The target is the putative nuclease HARBI1 from Strongyloidea.

Target sequence: MVGAIDGTHVKIIAPRESEDSYVSRKGYHSINVGAIADLDTKFLWISVAFPGKALDSRVFRSNVLYRDFSAGRKQGVLLGDSAYRLENFLLKPYLGDRMTEPQRRFTEALQRGRVCVGRAFEALKRQFLSLHTELQYDPESAAKIINAAVCLRNLCIATSERVH

Starting nanobody, numbered sequentially along the chain: EVQLQESGGGLVQAGGSLRLSCAASGRTFGLITMGWFRQAPGKEREFVAEIFVPGDLTYYADSVKGRFTISRDNAKNTVYLQMNSLKPEDTAVYYCAAAKIRNLDVAYWGQGTQVTVSS

A model of the two together, with the target as the first chain:
Amino acid sequence: MVGAIDGTHVKIIAPRESEDSYVSRKGYHSINVGAIADLDTKFLWISVAFPGKALDSRVFRSNVLYRDFSAGRKQGVLLGDSAYRLENFLLKPYLGDRMTEPQRRFTEALQRGRVCVGRAFEALKRQFLSLHTELQYDPESAAKIINAAVCLRNLCIATSERVH
Amino acid sequence: EVQLQESGGGLVQAGGSLRLSCAASGRTFGLITMGWFRQAPGKEREFVAEIFVPGDLTYYADSVKGRFTISRDNAKNTVYLQMNSLKPEDTAVYYCAAAKIRNLDVAYWGQGTQVTVSS
């Protein structure tokens, strides 16, 4: 598996239980949706189990996928942002003003490769406008809707490739 | 220790093509980038092209864009440089270089292969 990893917030109504856990850093209630997308903006992996207060890196490190990569049961490389922890399977950009030329080239290449996950989230939210606005559901139902939307997005991509 | 072995150099007429190969062996775990540098007589070594193993992301010097293509064999630690539309200015010793993510500033280097482009 080779892909870019990131998170996006999908707004929900205030849940009846554990409301504080769903408040994002920006003050609205959400699910923090973790995802891996390939260069064709197809979703390879998604997590819908975490409330909006959870950080992207914690969402990933808490997942069975992280354990599978760490144990060597799953092979591949993930392109993360600077908030993720550097691993043998997870690359992150260099920061600061004093990058060496090799570090600069690596960081530029990584950033170009990571554009795909942002485009995947944008396309998903554009196709399913309820994911751009506020879902009027409890977190369990919202997670099912998000998962279904991702599956339908991937189907649309596959169908478009076959027709053209 | 990582060992890099170049091959494919030689003499070619201007406008012609060559394909360089570089095979990595030894302790190759953690190699994240492989690429090519070149050095003409009396000049400093200069960057030519680089491929990053994840996603096969490529980077080229401006002087070779559109003429040179770097690629990698997915099954092997081998990198290729396809050089088309060669010019006399491309004459140099071409060196394969590789680095690990934990130390991108300390490259492993091959011995070099001569490329000569005649008028």

All structures and changes in binding described here are computed predictions, not measurements.

The first round replaces binder Leu57 with Thr and is predicted to be deleterious. This CDR2 leucine rests against Ala109 and Gly113 on a target helix, and the variant cannot be placed reliably. A shorter, more polar side chain probably covers these small residues less well. The starting design remains the incumbent, the best design so far.

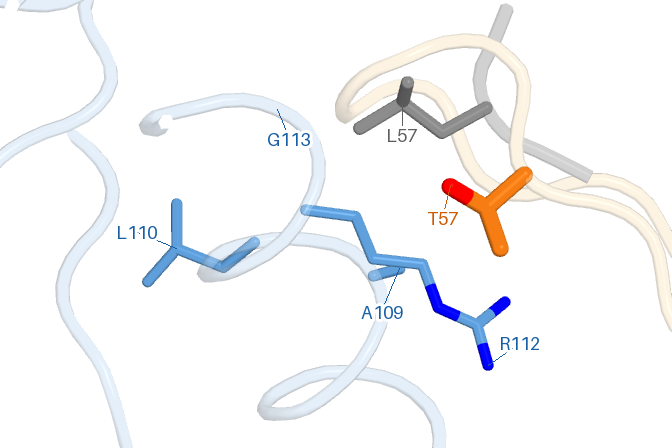
Leu57 to Thr near target Ala109, Arg112 and Gly113, with the old side chain gray, the new one orange and target residues blue. The close-ups each come from a single predicted structure, whose polar contacts are dashed; the discussion ignores those that don't recur across predictions.

Changing binder Thr33 to Ile in CDR1 is expected to hurt, and the replacement is dropped. Thr33 has no consistent contact with the target, and the variant's position is uncertain, so the contacts do not explain the loss.

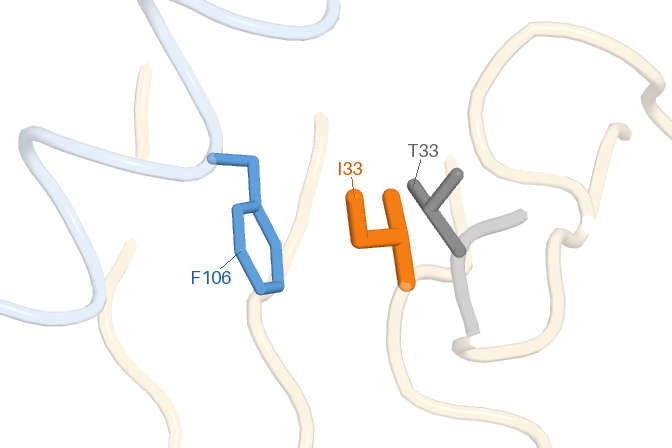
Thr33 to Ile, shown with target Phe106.

Predicted affinity falls when binder Pro54 to Val is combined with Asp105 to Phe. In the incumbent, Pro54 of CDR2 lies against target Val77 and Leu91, while Asp105 of CDR3 hydrogen-bonds to target Thr100. The variant yields no dependable complex and is discarded. Losing either the proline's rigidity or the polar contact could be responsible.

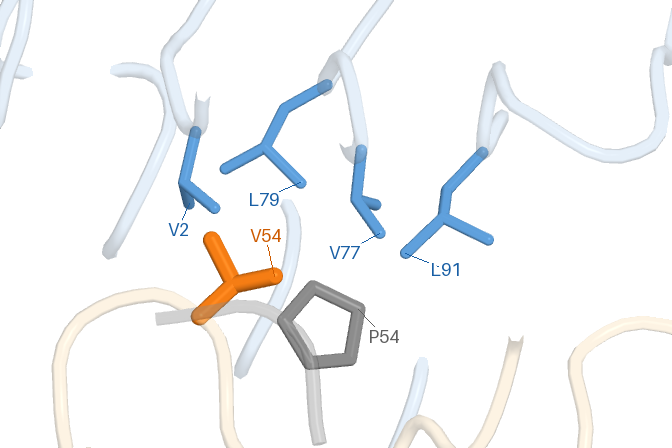
Pro54 to Val among target Val2, Val77, Leu79 and Leu91.

The next round pairs binder Phe52 to Tyr with Pro54 to Asn and is predicted to be harmful. Phe52, also in CDR2, sits against target Arg105, Phe106 and Ala109. Both replacements bring polar groups to a largely nonpolar surface, which may be costly, but the binding mode is unresolved and their effects cannot be separated. Neither is kept.

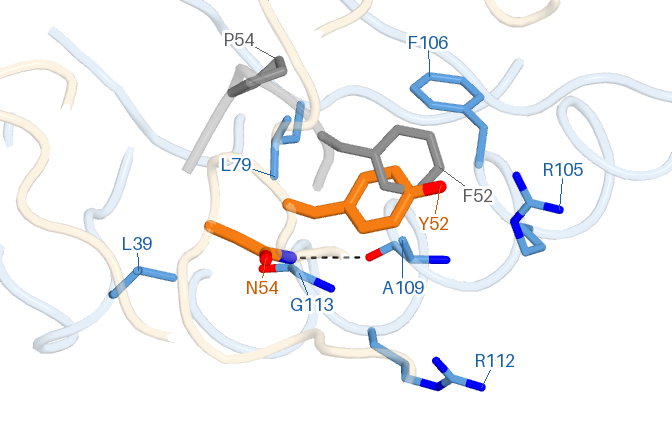
Phe52 to Tyr and Pro54 to Asn, with target residues including Leu79, Arg105, Phe106 and Ala109.

Binder Pro54 to Val, now with Asp105 to Leu, is predicted to be deleterious. The proline ring and the aspartate's hydrogen bond to target Thr100 are again removed together, and again no reliable placement emerges. Substituting an aliphatic side chain for the aromatic one at 105 does not rescue the combination, so the incumbent stands.

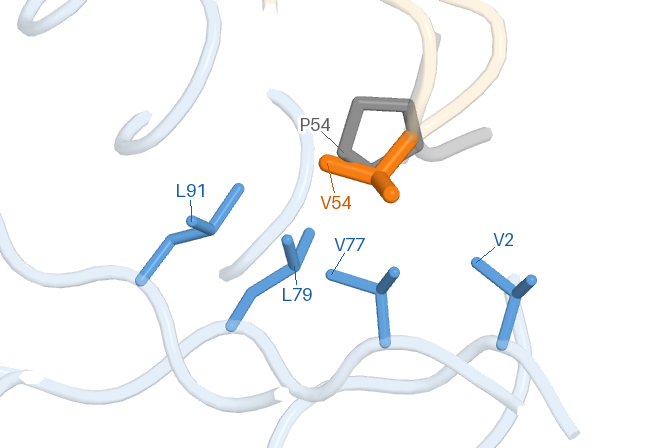
Pro54 to Val, laid onto the earlier design's pose, near target Val2, Val77, Leu79 and Leu91.

Binder Phe52 to Leu together with Ile101 to Trp lowers predicted affinity and is set aside. The first replacement takes an aromatic ring away from target Phe106, and the second greatly enlarges a CDR3 side chain that touches target Leu91. Either could spoil the fit, although the modelled complex is too uncertain to tell.

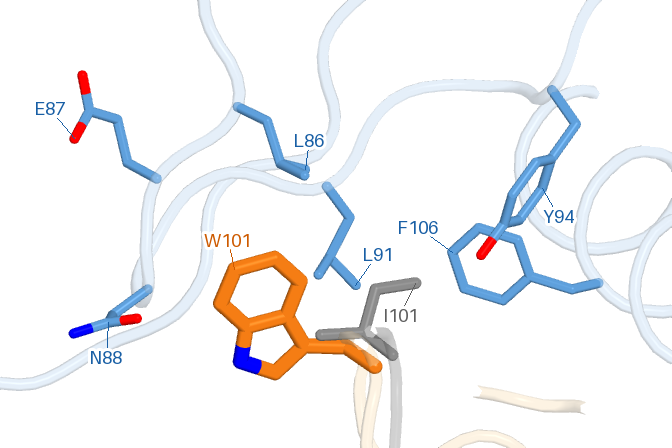
Ile101 to Trp, with target residues including Leu86, Leu91, Tyr94 and Phe106.

Shortening two binder side chains, Thr58 to Ser and Leu104 to Val, is expected to hurt. Thr58 in CDR2 forms a backbone hydrogen bond to target Arg112, which serine could in principle retain. Leu104 in CDR3 reaches target Tyr94, Pro102 and Phe106, so lost nonpolar contact there is plausible but unproven. The variant is not docked with any certainty and goes no further.

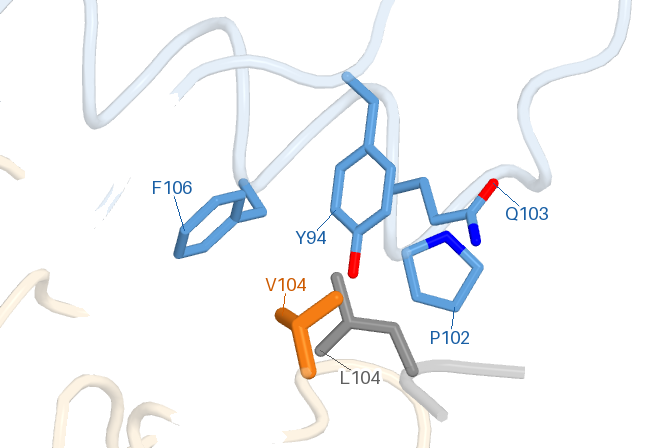
Leu104 to Val beside target Tyr94, Pro102, Gln103 and Phe106.

Binder Gly55 to Val, in CDR2, is predicted to be strongly beneficial. The glycine only grazes target Val2 and Leu39, and the valine has similarly faint contact with target Val2, Val77 and Leu79. Neighboring binder Pro54 even loses its contact with target Leu91. The contacts therefore explain little of the gain, though valine may restrict a flexible loop and add nonpolar surface beside a hydrophobic patch. This variant becomes the incumbent.

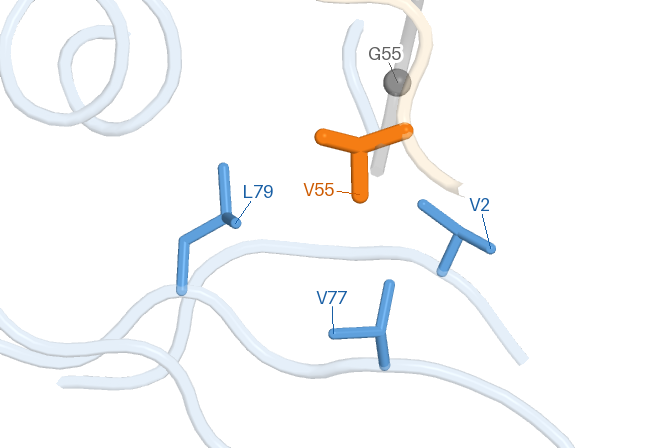
Gly55 to Val near target Val2, Val77 and Leu79.

On this background, binder Asp105 to Ala is predicted to be neutral. The aspartate hydrogen-bonds to target Thr100 and Gln103, whereas alanine makes no lasting contact, so those bonds appear to contribute little. This casts suspicion on Pro54 to Val in the earlier pairs, without clearing the bulkier residues tried at 105. The incumbent keeps Asp105.

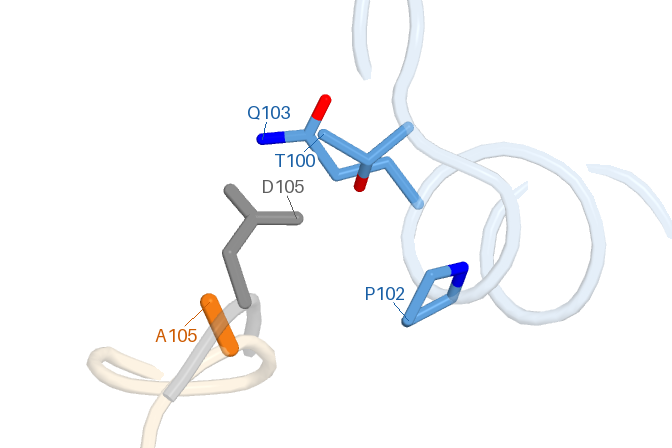
Asp105 to Ala near target Thr100, Pro102 and Gln103.

Predicted affinity rises sharply with binder Leu57 to Ile and Tyr59 to Phe, both in CDR2. Ile57 keeps the leucine's contact with target Ala109 and adds Arg112. Phe59 gives up a hydrogen bond to target Glu108, still lies against Arg105 and Glu108, and now also reaches Ala109. The helix seems to favor nonpolar cover here, even along its charged side chains, whose stems are hydrocarbon. The credit cannot be divided, and both replacements enter the incumbent.

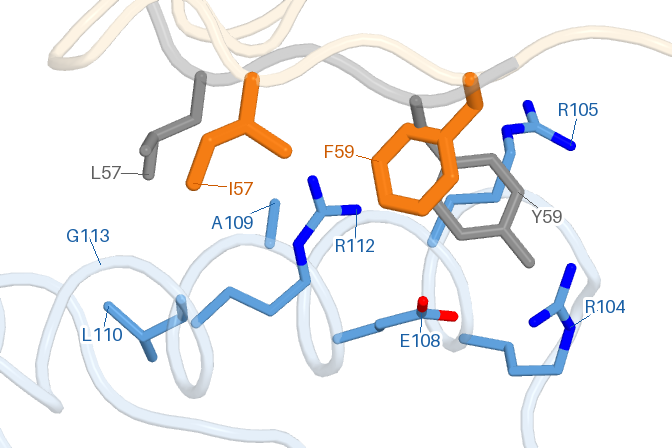
Tyr59 to Phe and Leu57 to Ile along target Arg105, Glu108, Ala109 and Arg112.

The combination of binder Phe52 to Met and Leu104 to Ala is predicted to be very harmful. In the incumbent, Phe52 is surrounded by target Leu79, Leu91, Phe106, Ala109 and Leu110, and Leu104 meets target Tyr94, Gln103 and Phe106. Both replacements probably thin the packing around target Phe106. No trustworthy arrangement is found for the variant, and it is rejected.

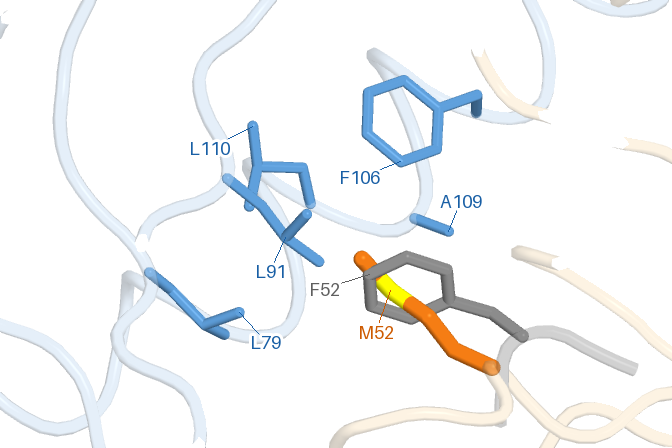
Phe52 to Met among target Leu79, Leu91, Phe106, Ala109 and Leu110.

Binder Phe52 to Leu with Pro54 to Val causes a steep fall in predicted affinity and leaves the incumbent in place. The variant's orientation on the target is undetermined. Both side chains stay hydrophobic, which suggests that shape matters too: the flat ring in the pocket at 52, the proline next to target Val77, or both.

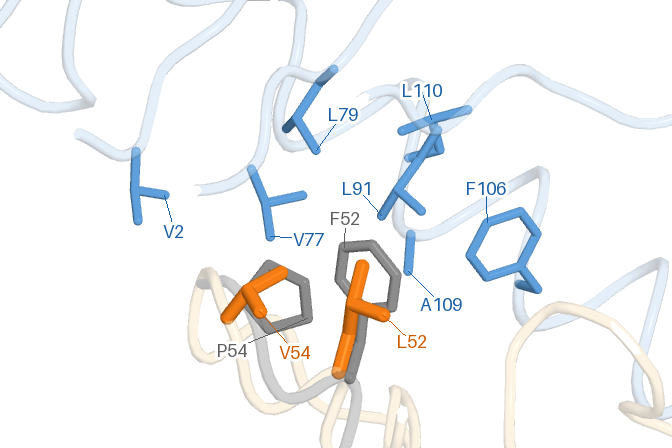
Phe52 to Leu and Pro54 to Val, with target residues including Val77, Leu79, Leu91 and Phe106.

Binder Phe29 to His in CDR1, together with Ala99 to Ile in CDR3, is predicted to be helpful. Phe29 merely brushes target Gln75, and His29, Ala99 and Ile99 all lack persistent target contacts. The differences appear elsewhere in CDR3. Binder Ile101 exchanges target Leu86 for Asn88 and Phe89, binder Arg102 loses its hydrogen bond to target Asn88, and binder Leu104 leaves target Tyr94. An indirect effect on the loop is plausible, though it cannot be assigned to either replacement. Both are carried forward.

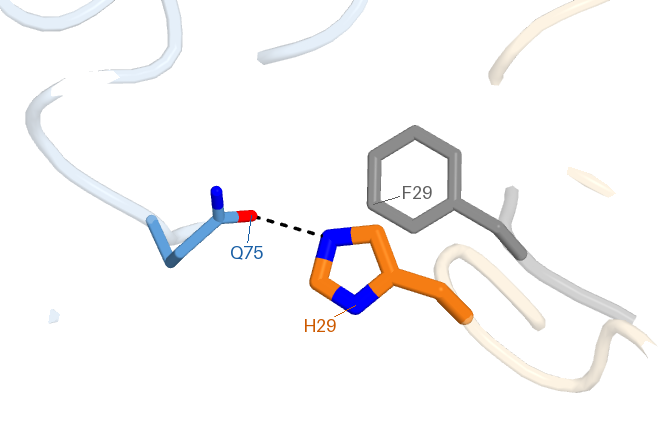
Phe29 to His near target Gln75.

Reverting binder Val55 to Gly is expected to hurt badly. In the incumbent the valine now sits against target Leu39 and Gly113, while glycine retains only a marginal contact with Leu39. The bond from binder Arg102 to target Asn88 and the contact of binder Leu104 with target Tyr94 both return, but do not compensate. This single replacement supports the value of Val55, which stays.

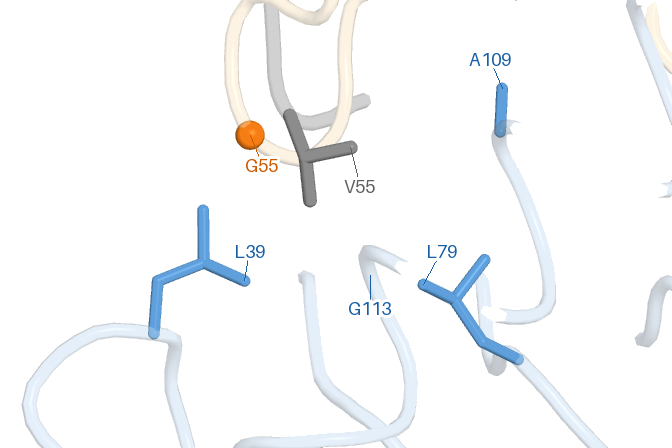
Val55 to Gly near target Leu39, Leu79, Ala109 and Gly113.

Binder Thr58 to Asp with Ile101 to Tyr is predicted to be deleterious. Position 58 only skims target Arg112 with either residue, and no salt bridge appears. Ile101 contacts target Val77, Asn88, Phe89 and Leu91, whereas the tyrosine keeps Leu91, turns to Leu86 and Phe106, and hydrogen-bonds to the backbone of Leu90. Binder Arg102 and Leu104 regain the same contacts as in the previous round. Isoleucine may fit this loop better, or the new charge at 58 may carry a cost. Neither replacement is retained.

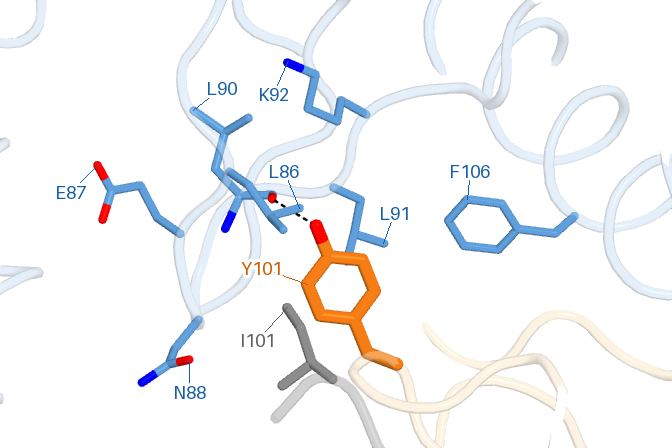
Ile101 to Tyr, with target residues including Leu86, Asn88, Leu90, Leu91 and Phe106.

Predicted affinity falls with binder Pro54 to Phe. The proline touches target Val77, while the phenylalanine extends to target Leu79, Leu91 and Leu110. Binder Phe52 in turn loses target Leu79 and Leu91 and gains Arg105, and binder Glu50 loses its packing against target Arg105. The new ring appears to compete with Phe52 for one pocket. Since valine and asparagine also occur only in poorer variants, proline's backbone constraint may matter as well. The incumbent is unchanged.

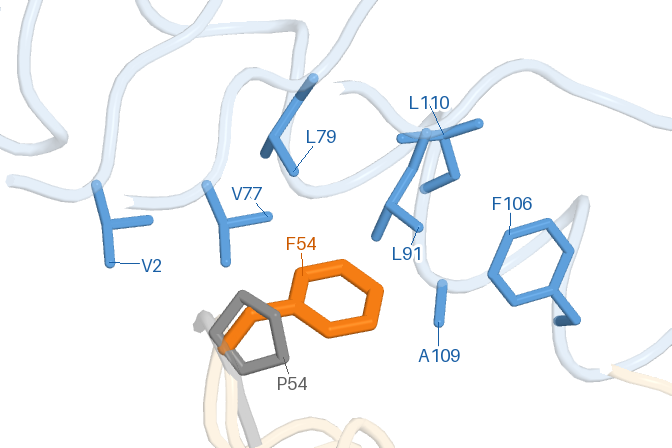
Pro54 to Phe, with target residues including Val77, Leu79, Leu91 and Leu110.

The best design overall carries Phe29 to His, Gly55 to Val, Leu57 to Ile, Tyr59 to Phe and Ala99 to Ile. Its interface is modelled with confidence, and its predicted affinity is far above that of the starting nanobody.

Final sequence: EVQLQESGGGLVQAGGSLRLSCAASGRTHGLITMGWFRQAPGKEREFVAEIFVPVDITFYADSVKGRFTISRDNAKNTVYLQMNSLKPEDTAVYYCAAIKIRNLDVAYWGQGTQVTVSS

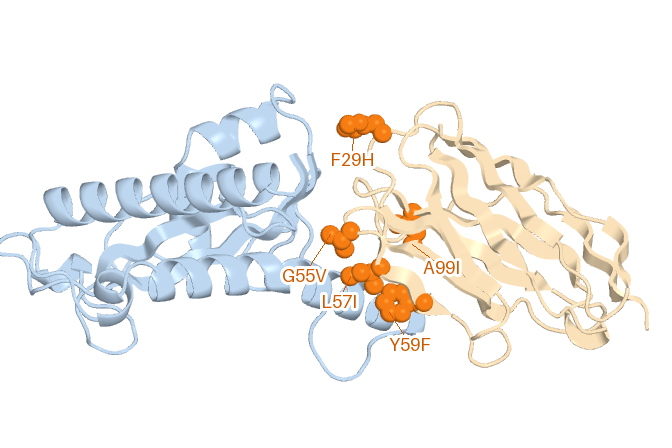
The final complex, with the target pale blue, the binder pale orange and side chains that differ from the start as orange spheres.

The predictions favor a closely fitted, mostly nonpolar surface against this target. Binder Phe52 occupies the pocket of target Leu79, Leu91, Phe106, Ala109 and Leu110, and every variant lacking it fares worse, although it is never changed alone. Beside it, the preferred binder residues are proline at 54 and valine at 55, the best-supported single gain. Binder Ile57 and Phe59 together cover the target helix around Ala109. In CDR3, the aliphatic Ile101 and Leu104 meet the target's Leu86 to Leu91 loop, with Leu104 also reaching Phe106, while His29 and Ile99 seem to help indirectly as a pair. Binder Ile32 against target Leu91 and Phe106, and binder Phe47 and the Glu50 salt bridge at target Arg105, complete the interface but are untested.

The same predictions argue against glycine at binder position 55, threonine at 57, isoleucine at 33 and a second aromatic ring at 54. More tentatively, they disfavor large aromatics at 101 and shorter side chains at 104. The hydrogen bonds from binder Tyr59, Arg102 and Asp105 appear dispensable, so the models give little reason to preserve them at the expense of nonpolar fit.